A nanobody against an archaeal peptidase S26 domain-containing protein

The surface this nanobody covered was mostly loops, with a short helix alongside, and it offered exposed backbone, some hydrophobic side chains and an acidic patch. It belonged to a peptidase S26 domain-containing protein from Archaea.

The target sequence: MEKLHVTIRGTSMLPSLKDGQDIICTVYCGQEISVGQVVIFTHPFDNNITAAKRVKIVNDDKLFVEGDNPDPLSSDDSHNFGYIEISSVIAVAD

The starting nanobody: EVQLVESGGGLVQPGGSLRLSCAASGGTLSNSLVGWFRQAPGKEREFVAAIRVINGITAYADSVKGRFTISADNSKNTAYLQMNSLKPEDTAVYYCAKISARGNHDWGQGTLVTVSS

Structure prediction before any mutation:
């Protein structure tokens, strides 16, 4: 499977992933997604935004995703925009 | 649950072309991630291509980039795989799938492609 080099921006994944940190992801092509993985996806309300969040709930065609930062104002995630479609997922990391 | 039916497989010489179709019923593909996968005899099933039907964004396995094109026609609830410059190593049963994040995809029955001189 193809790999992507992704640079994390912002603080929503602190303390796990820092602003400016590089991670290696696997392009999403239908492999099983597990709770606890990080997904790279296009924002459901703005196709120009690519985000990274942690998977908390997995359904067949939708994911509930959440930032790791405990500050509730730090993360625009599924608490704000709801479940994301798996068709918006670009890549996955452990 | 969506039902998928593939068609368009057959015997073709190296360098030839085929177009596979994947017609869906019992549900829509319009918000789906749809993939083509293939399985050669004695090998594991491998990813070929995927399309995010709503926006047309595609992904390809390295082995088929530049030769294969995945597309979708929402009005016909159908996905396609255009296969050009076919090689003997492309010989496989090709499966269409509506991808599930849980791994339990909705699969078609498959269509055989044989590339042989």
């Amino acid at each position: 499977m193809e790999k992507l080099h992704v640079t994390i921006r912002g603080t929503s994944m602190l303390p796990s992933l820092k602003d400016g940190q590089d991670i290696i992801c696997t392009v999403y092509c239908g492999q099983e997604i597990s709770v606890g993985q990080v997904v790279i996806f296009t924002h459901p309300f703005d196709n120009n935004i690519t985000a990274a969040k942690r998977v908390k709930i997995v359904n067949d065609d939708k994911l509930f995703v959440e930032g790791d930062n405990p500050d509730p104002l730090s993360s625009d995630d599924s608490h704000n925009f709801g479940y994301i479609e798996i068709s918006s997922v670009i890549a996955v990391a452990d | 649950e969506v039902q998928l039916v593939e068609s368009g497989g057959g015997l073709v010489q190296p360098g030839g072309s085929l177009r596979l179709s994947c017609a869906a019923s019992g549900g829509t593909l319009s918000n789906s991630l749809v993939g083509w996968f293939r399985q050669a005899p004695g090998k594991e099933r491998e990813f070929v291509a995927a399309i995010r039907v709503i926006n047309g964004i595609t992904a390809y396995a390295d082995s088929v980039k530049g030769r294969f094109t995945i597309s979708a026609d929402n009005s016909k609830n159908t996905a396609y795989l255009q296969m050009n410059s076919l090689k003997p190593e492309d010989t496989a049963v090709y499966y269409c799938a509506k991808i599930s994040a849980r791994g339990n995809h909705d699969w078609g029955q498959g269509t055989l492609v044989t590339v042989s001189s």

All structures here were computed, so every effect on binding is a prediction rather than a measurement. Residues are numbered sequentially along each chain. Each variant was made from the best design so far, called the parent.

1. Changing binder arginine 52 to aspartate and asparagine 104 to aspartate gave a large predicted loss of binding. In CDR2, Arg52 had hydrogen-bonded to the backbone of target Tyr28, Ser87 and Val89, while Asn104 in CDR3 had grazed target Asp60. The variant had no reliable pose. Carboxylates may have been unwelcome beside backbone carbonyls and an acidic loop.

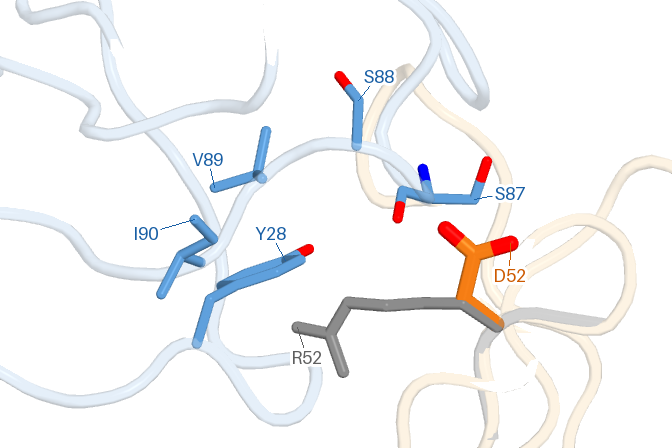
Arginine 52 to aspartate, overlaid on the parent's pose near target Tyr28, Ser87 and Val89, with the old side chain gray, the new orange and target residues blue. In every panel, a dashed line is a polar contact in that particular model; the text follows the consensus of the predictions, so the two can differ.

2. Isoleucine 99 to proline with serine 100 to glycine made the modelled interaction far weaker. In CDR3, Ile99 had rested against target Gly30, and Ser100 had hydrogen-bonded to target Asp60. No convincing complex emerged, perhaps because the edits removed a hydroxyl and altered the loop's preferred shape.

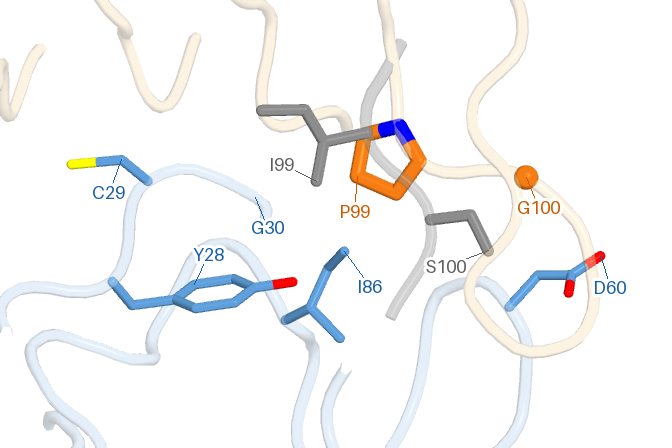
Isoleucine 99 to proline and serine 100 to glycine, overlaid near target Gly30 and Asp60.

3. Isoleucine 99 to leucine plus asparagine 104 to aspartate was predicted to diminish binding sharply. The original residues had faced target Gly30 and Asp60, and their replacements could not be placed with confidence. Repulsion from Asp60 was plausible, though leucine's different branching could also have mattered.

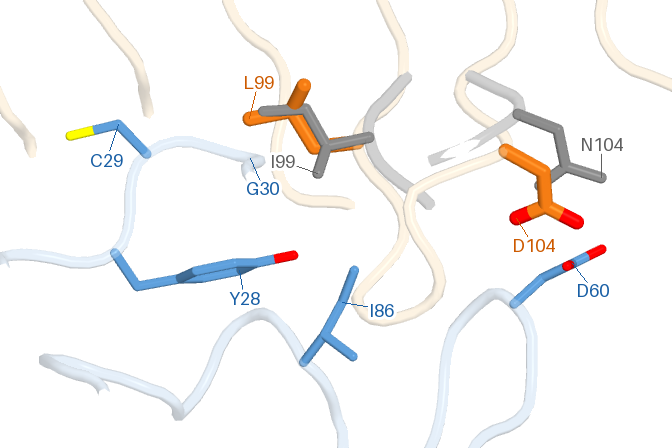
Isoleucine 99 to leucine and asparagine 104 to aspartate, overlaid near target Gly30 and Asp60.

4. Serine 100 to threonine and arginine 102 to tryptophan brought a large predicted loss. Both CDR3 residues had held target Asp60, the serine by a hydrogen bond and the arginine by a salt bridge. The new pose was uncertain, but tryptophan could not supply that positive charge, which probably contributed.

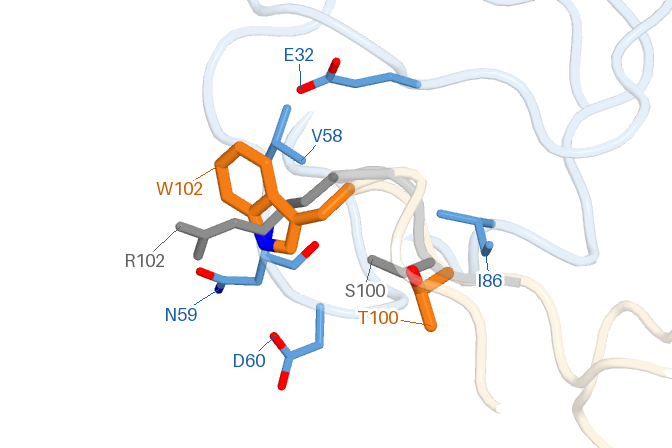
Serine 100 to threonine and arginine 102 to tryptophan, near target Asn59 and Asp60.

5. With alanine 101 to arginine and asparagine 104 to histidine, the modelled interaction became much weaker. Ala101 in CDR3 had nestled against target Ile33, making backbone-to-backbone hydrogen bonds with it and with Asp60, whereas binder Asn104 had been peripheral. No dependable pose remained, and a long arginine may have crowded that close approach.

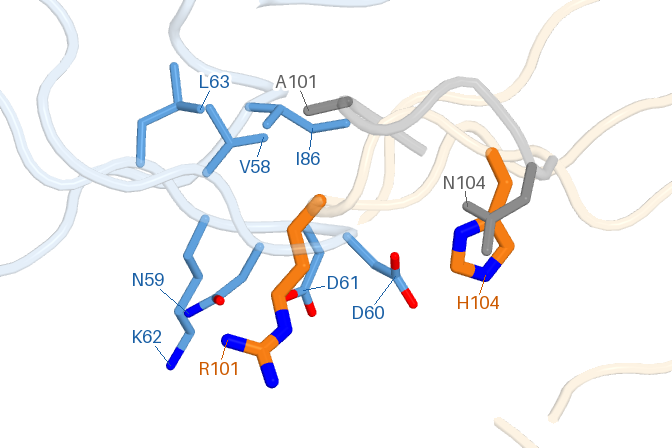
Alanine 101 to arginine and asparagine 104 to histidine, overlaid near target Asp60, Leu63 and Ile86.

6. Leucine 33 to tyrosine, paired with alanine 101 to isoleucine, was predicted to diminish binding greatly. Binder Leu33 in CDR1 had lain against target Tyr28 and Ser87. Both edits added bulk where the chains already met, which might explain why the variant found no clear placement.

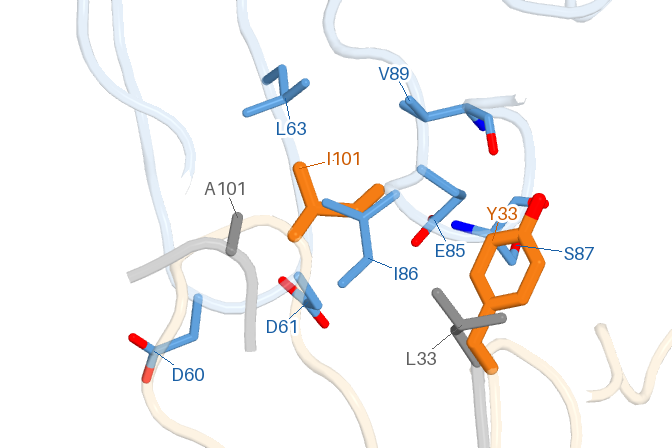
Leucine 33 to tyrosine and alanine 101 to isoleucine, overlaid near target Asp60, Ile86 and Ser87.

7. Leucine 33 to valine and serine 100 to glycine produced a steep predicted loss. Here both side chains shrank, and the pose was again unreliable. Valine may have fallen short of target Tyr28 and Ser87, while glycine had no hydroxyl to offer target Asp60.

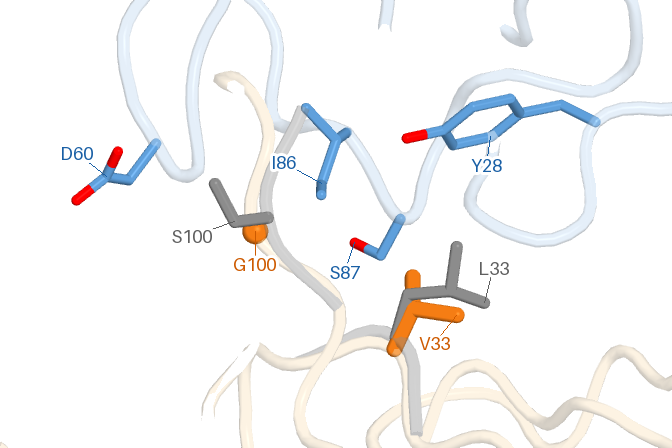
Leucine 33 to valine and serine 100 to glycine, overlaid near target Tyr28, Asp60 and Ser87.

8. After isoleucine 99 to leucine and alanine 101 to asparagine, the modelled interaction was far weaker. No trustworthy contacts replaced the packing against target Gly30 and Ile33. A larger, polar residue may have suited alanine's snug site poorly, although the leucine was never tested alone.

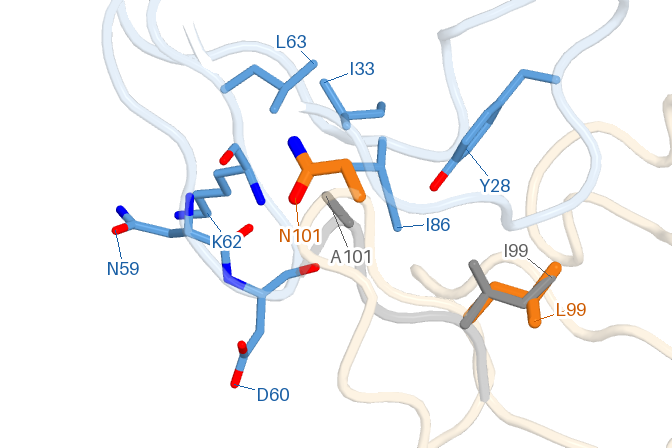
Isoleucine 99 to leucine and alanine 101 to asparagine, overlaid near target Tyr28, Ile33 and Asp60.

9. Arginine 52 to methionine with serine 100 to arginine led to a large predicted loss. Methionine's side chain could not donate hydrogen bonds to the target backbone, and arginine may have been too long for serine's place beside target Asp60, despite its complementary charge. The pose was unresolved, and the starting design was still the parent.

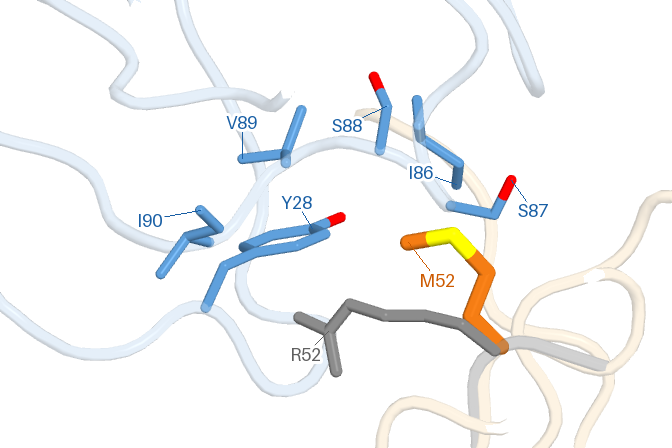
Arginine 52 to methionine, overlaid near target Tyr28, Ser87 and Val89.

10. Serine 32 to threonine and leucine 33 to isoleucine were predicted to boost binding, and this variant became the parent. Binder position 32 only brushed target Ser87, before and after. The new isoleucine kept leucine's contacts and added target Ile86, suggesting a better fit against the helix. Elsewhere, binder Lys98 gained a salt bridge with target Asp61, while binder Arg52 lost its hydrogen bond to Ser87. Neither CDR1 edit could be credited alone.

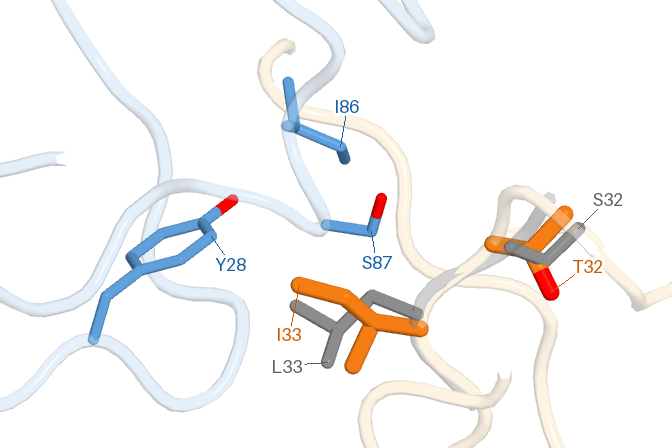
Serine 32 to threonine and leucine 33 to isoleucine, near target Tyr28, Ile86 and Ser87.

11. Asparagine 31 to histidine with asparagine 104 to lysine left predicted binding about the same, so the parent stayed. His31 in CDR1 kept a hydrogen bond from its backbone to target Ser87 and added packing and a hydrogen bond with target Glu85. Binder Lys104 made no lasting contact. Added contacts thus brought no clear net benefit.

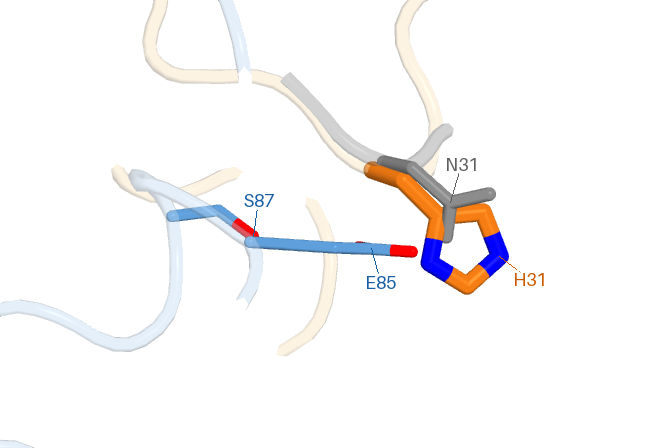
Asparagine 31 to histidine, near target Glu85 and Ser87.

12. Threonine 32 to isoleucine and serine 100 to asparagine weakened the modelled interaction and were dropped. Binder Ile32 had no steady partner, and Asn100 still lay against target Asp60 but lacked serine's hydrogen bond, a likely cost. Binder Arg52 regained its bond to target Ser87, but Asn31 lost its own, and binder Ala101 came away from target Ile86.

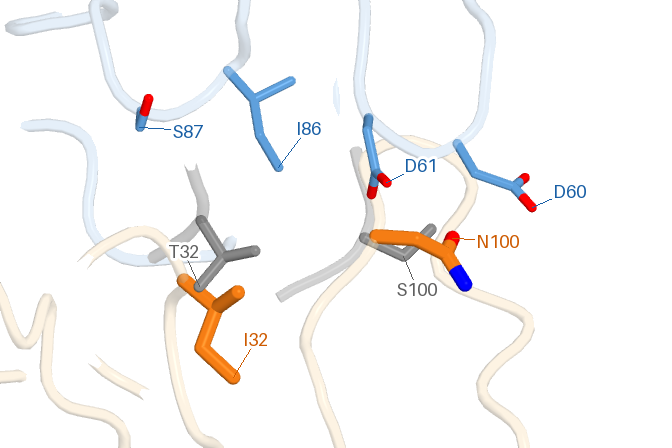
Threonine 32 to isoleucine and serine 100 to asparagine, near target Asp60 and Ser87.

13. Isoleucine 51 to tyrosine and arginine 52 to serine yielded a predicted gain, and both CDR2 edits were carried forward. Tyr51 just reached target Cys29, where isoleucine had made no steady contact. Ser52 hydrogen-bonded to the backbone of target Ser87, replacing arginine's bonds to Tyr28 and Val89. Binder Ile33 gained packing with target Cys29 and Gly30, as did binder Asn31 with target Glu85, while framework Phe47 left Cys29. The smaller serine may have let the loops settle differently.

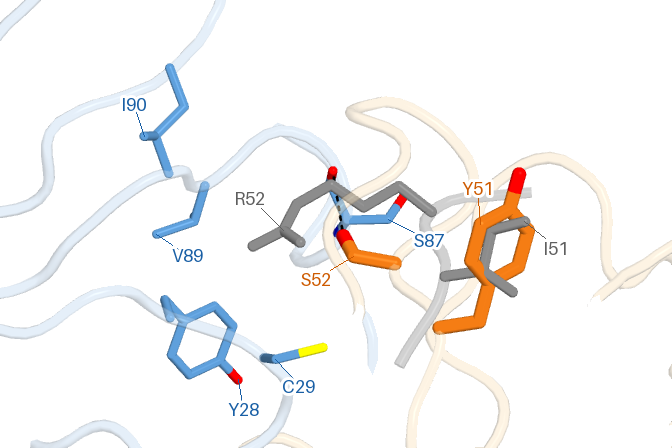
Isoleucine 51 to tyrosine and arginine 52 to serine, near target Tyr28, Cys29, Ser87 and Val89.

14. With isoleucine 54 to proline and isoleucine 99 to methionine, the modelled interaction grew stronger, giving a new parent. Ile54 in CDR2 had touched target Glu85, Ser87 and Ser88, whereas proline kept only Ser87. Binder Met99 sat against target Gly30, as isoleucine had. Binder Asn31 lost its packing with Glu85, and binder Asn55 lost hydrogen bonds to target Thr42 and Ser88. These contacts did not explain the predicted gain.

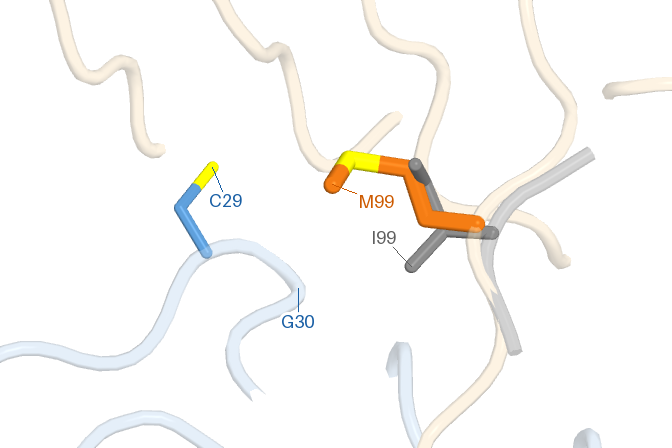
Isoleucine 99 to methionine, near target Cys29 and Gly30.

15. Alanine 50 to proline plus arginine 102 to tyrosine was predicted to diminish binding severely, and neither edit was kept. Ala50 in CDR2 had contacted target Cys29, while Arg102 had lain along target Val58 and Asn59 and formed a salt bridge with Asp60. The variant had no credible pose, possibly because the charge was gone or because proline distorted the backbone.

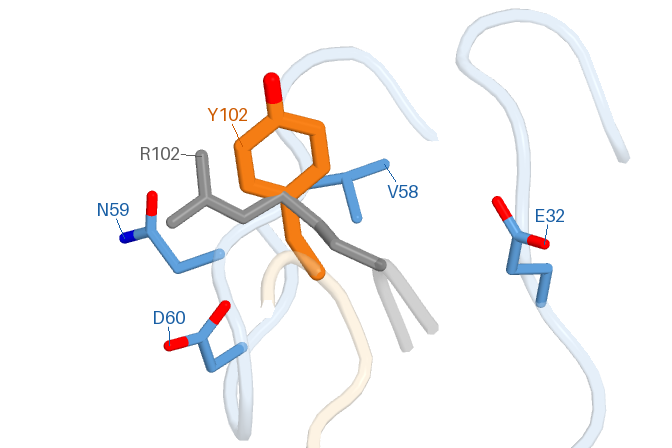
Arginine 102 to tyrosine, overlaid near target Val58, Asn59 and Asp60.

16. Tyrosine 51 to tryptophan and isoleucine 57 to leucine gave a predicted loss, leaving the parent in place. Either aromatic ring only skimmed target Cys29. Ile57 in CDR2 had packed against target Cys29 and Ile90, whereas leucine kept Ile90 but traded Cys29 for Val27. Isoleucine's branching may have matched this hydrophobic patch better.

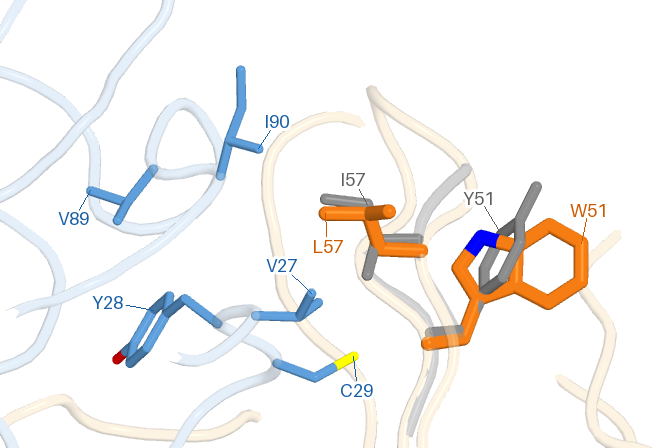
Tyrosine 51 to tryptophan and isoleucine 57 to leucine, near target Val27, Cys29 and Ile90.

The best design was variant 14, a large predicted gain over the start. It carried serine 32 to threonine, leucine 33 to isoleucine, isoleucine 51 to tyrosine, arginine 52 to serine, isoleucine 54 to proline and isoleucine 99 to methionine.

Its sequence: EVQLVESGGGLVQPGGSLRLSCAASGGTLSNTIVGWFRQAPGKEREFVAAYSVPNGITAYADSVKGRFTISADNSKNTAYLQMNSLKPEDTAVYYCAKMSARGNHDWGQGTLVTVSS

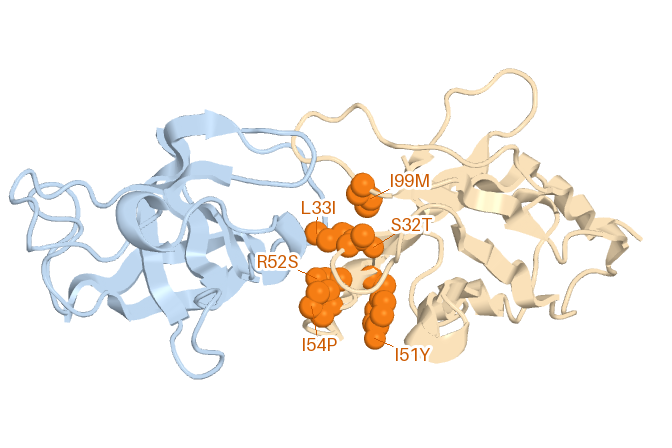
The final complex, with the target pale blue, the binder pale orange and side chains that differ from the start as orange spheres.

At the target's acidic loop, the predictions favored hydrogen-bond donors and positive charges: binder Ser100, Arg102 and Asn104 around target Asp60, and binder Lys98 opposite target Asp61. They also favored a small alanine at binder position 101, where the backbones met.

Around target Cys29 and Gly30, they favored nonpolar side chains, namely binder Ile33, Ala50, Ile57, Ala59 and Met99. At target Ser87, they favored compact hydrogen-bonding residues, binder Asn31, Ser52 and Asn55, with Pro54 packed alongside.

The edits to avoid appeared to be enlarging binder Ala101, replacing Ser100, making Arg102 aromatic, and putting an acid at position 52 or 104. Because edits always came in pairs, each of these single-position preferences remained an inference.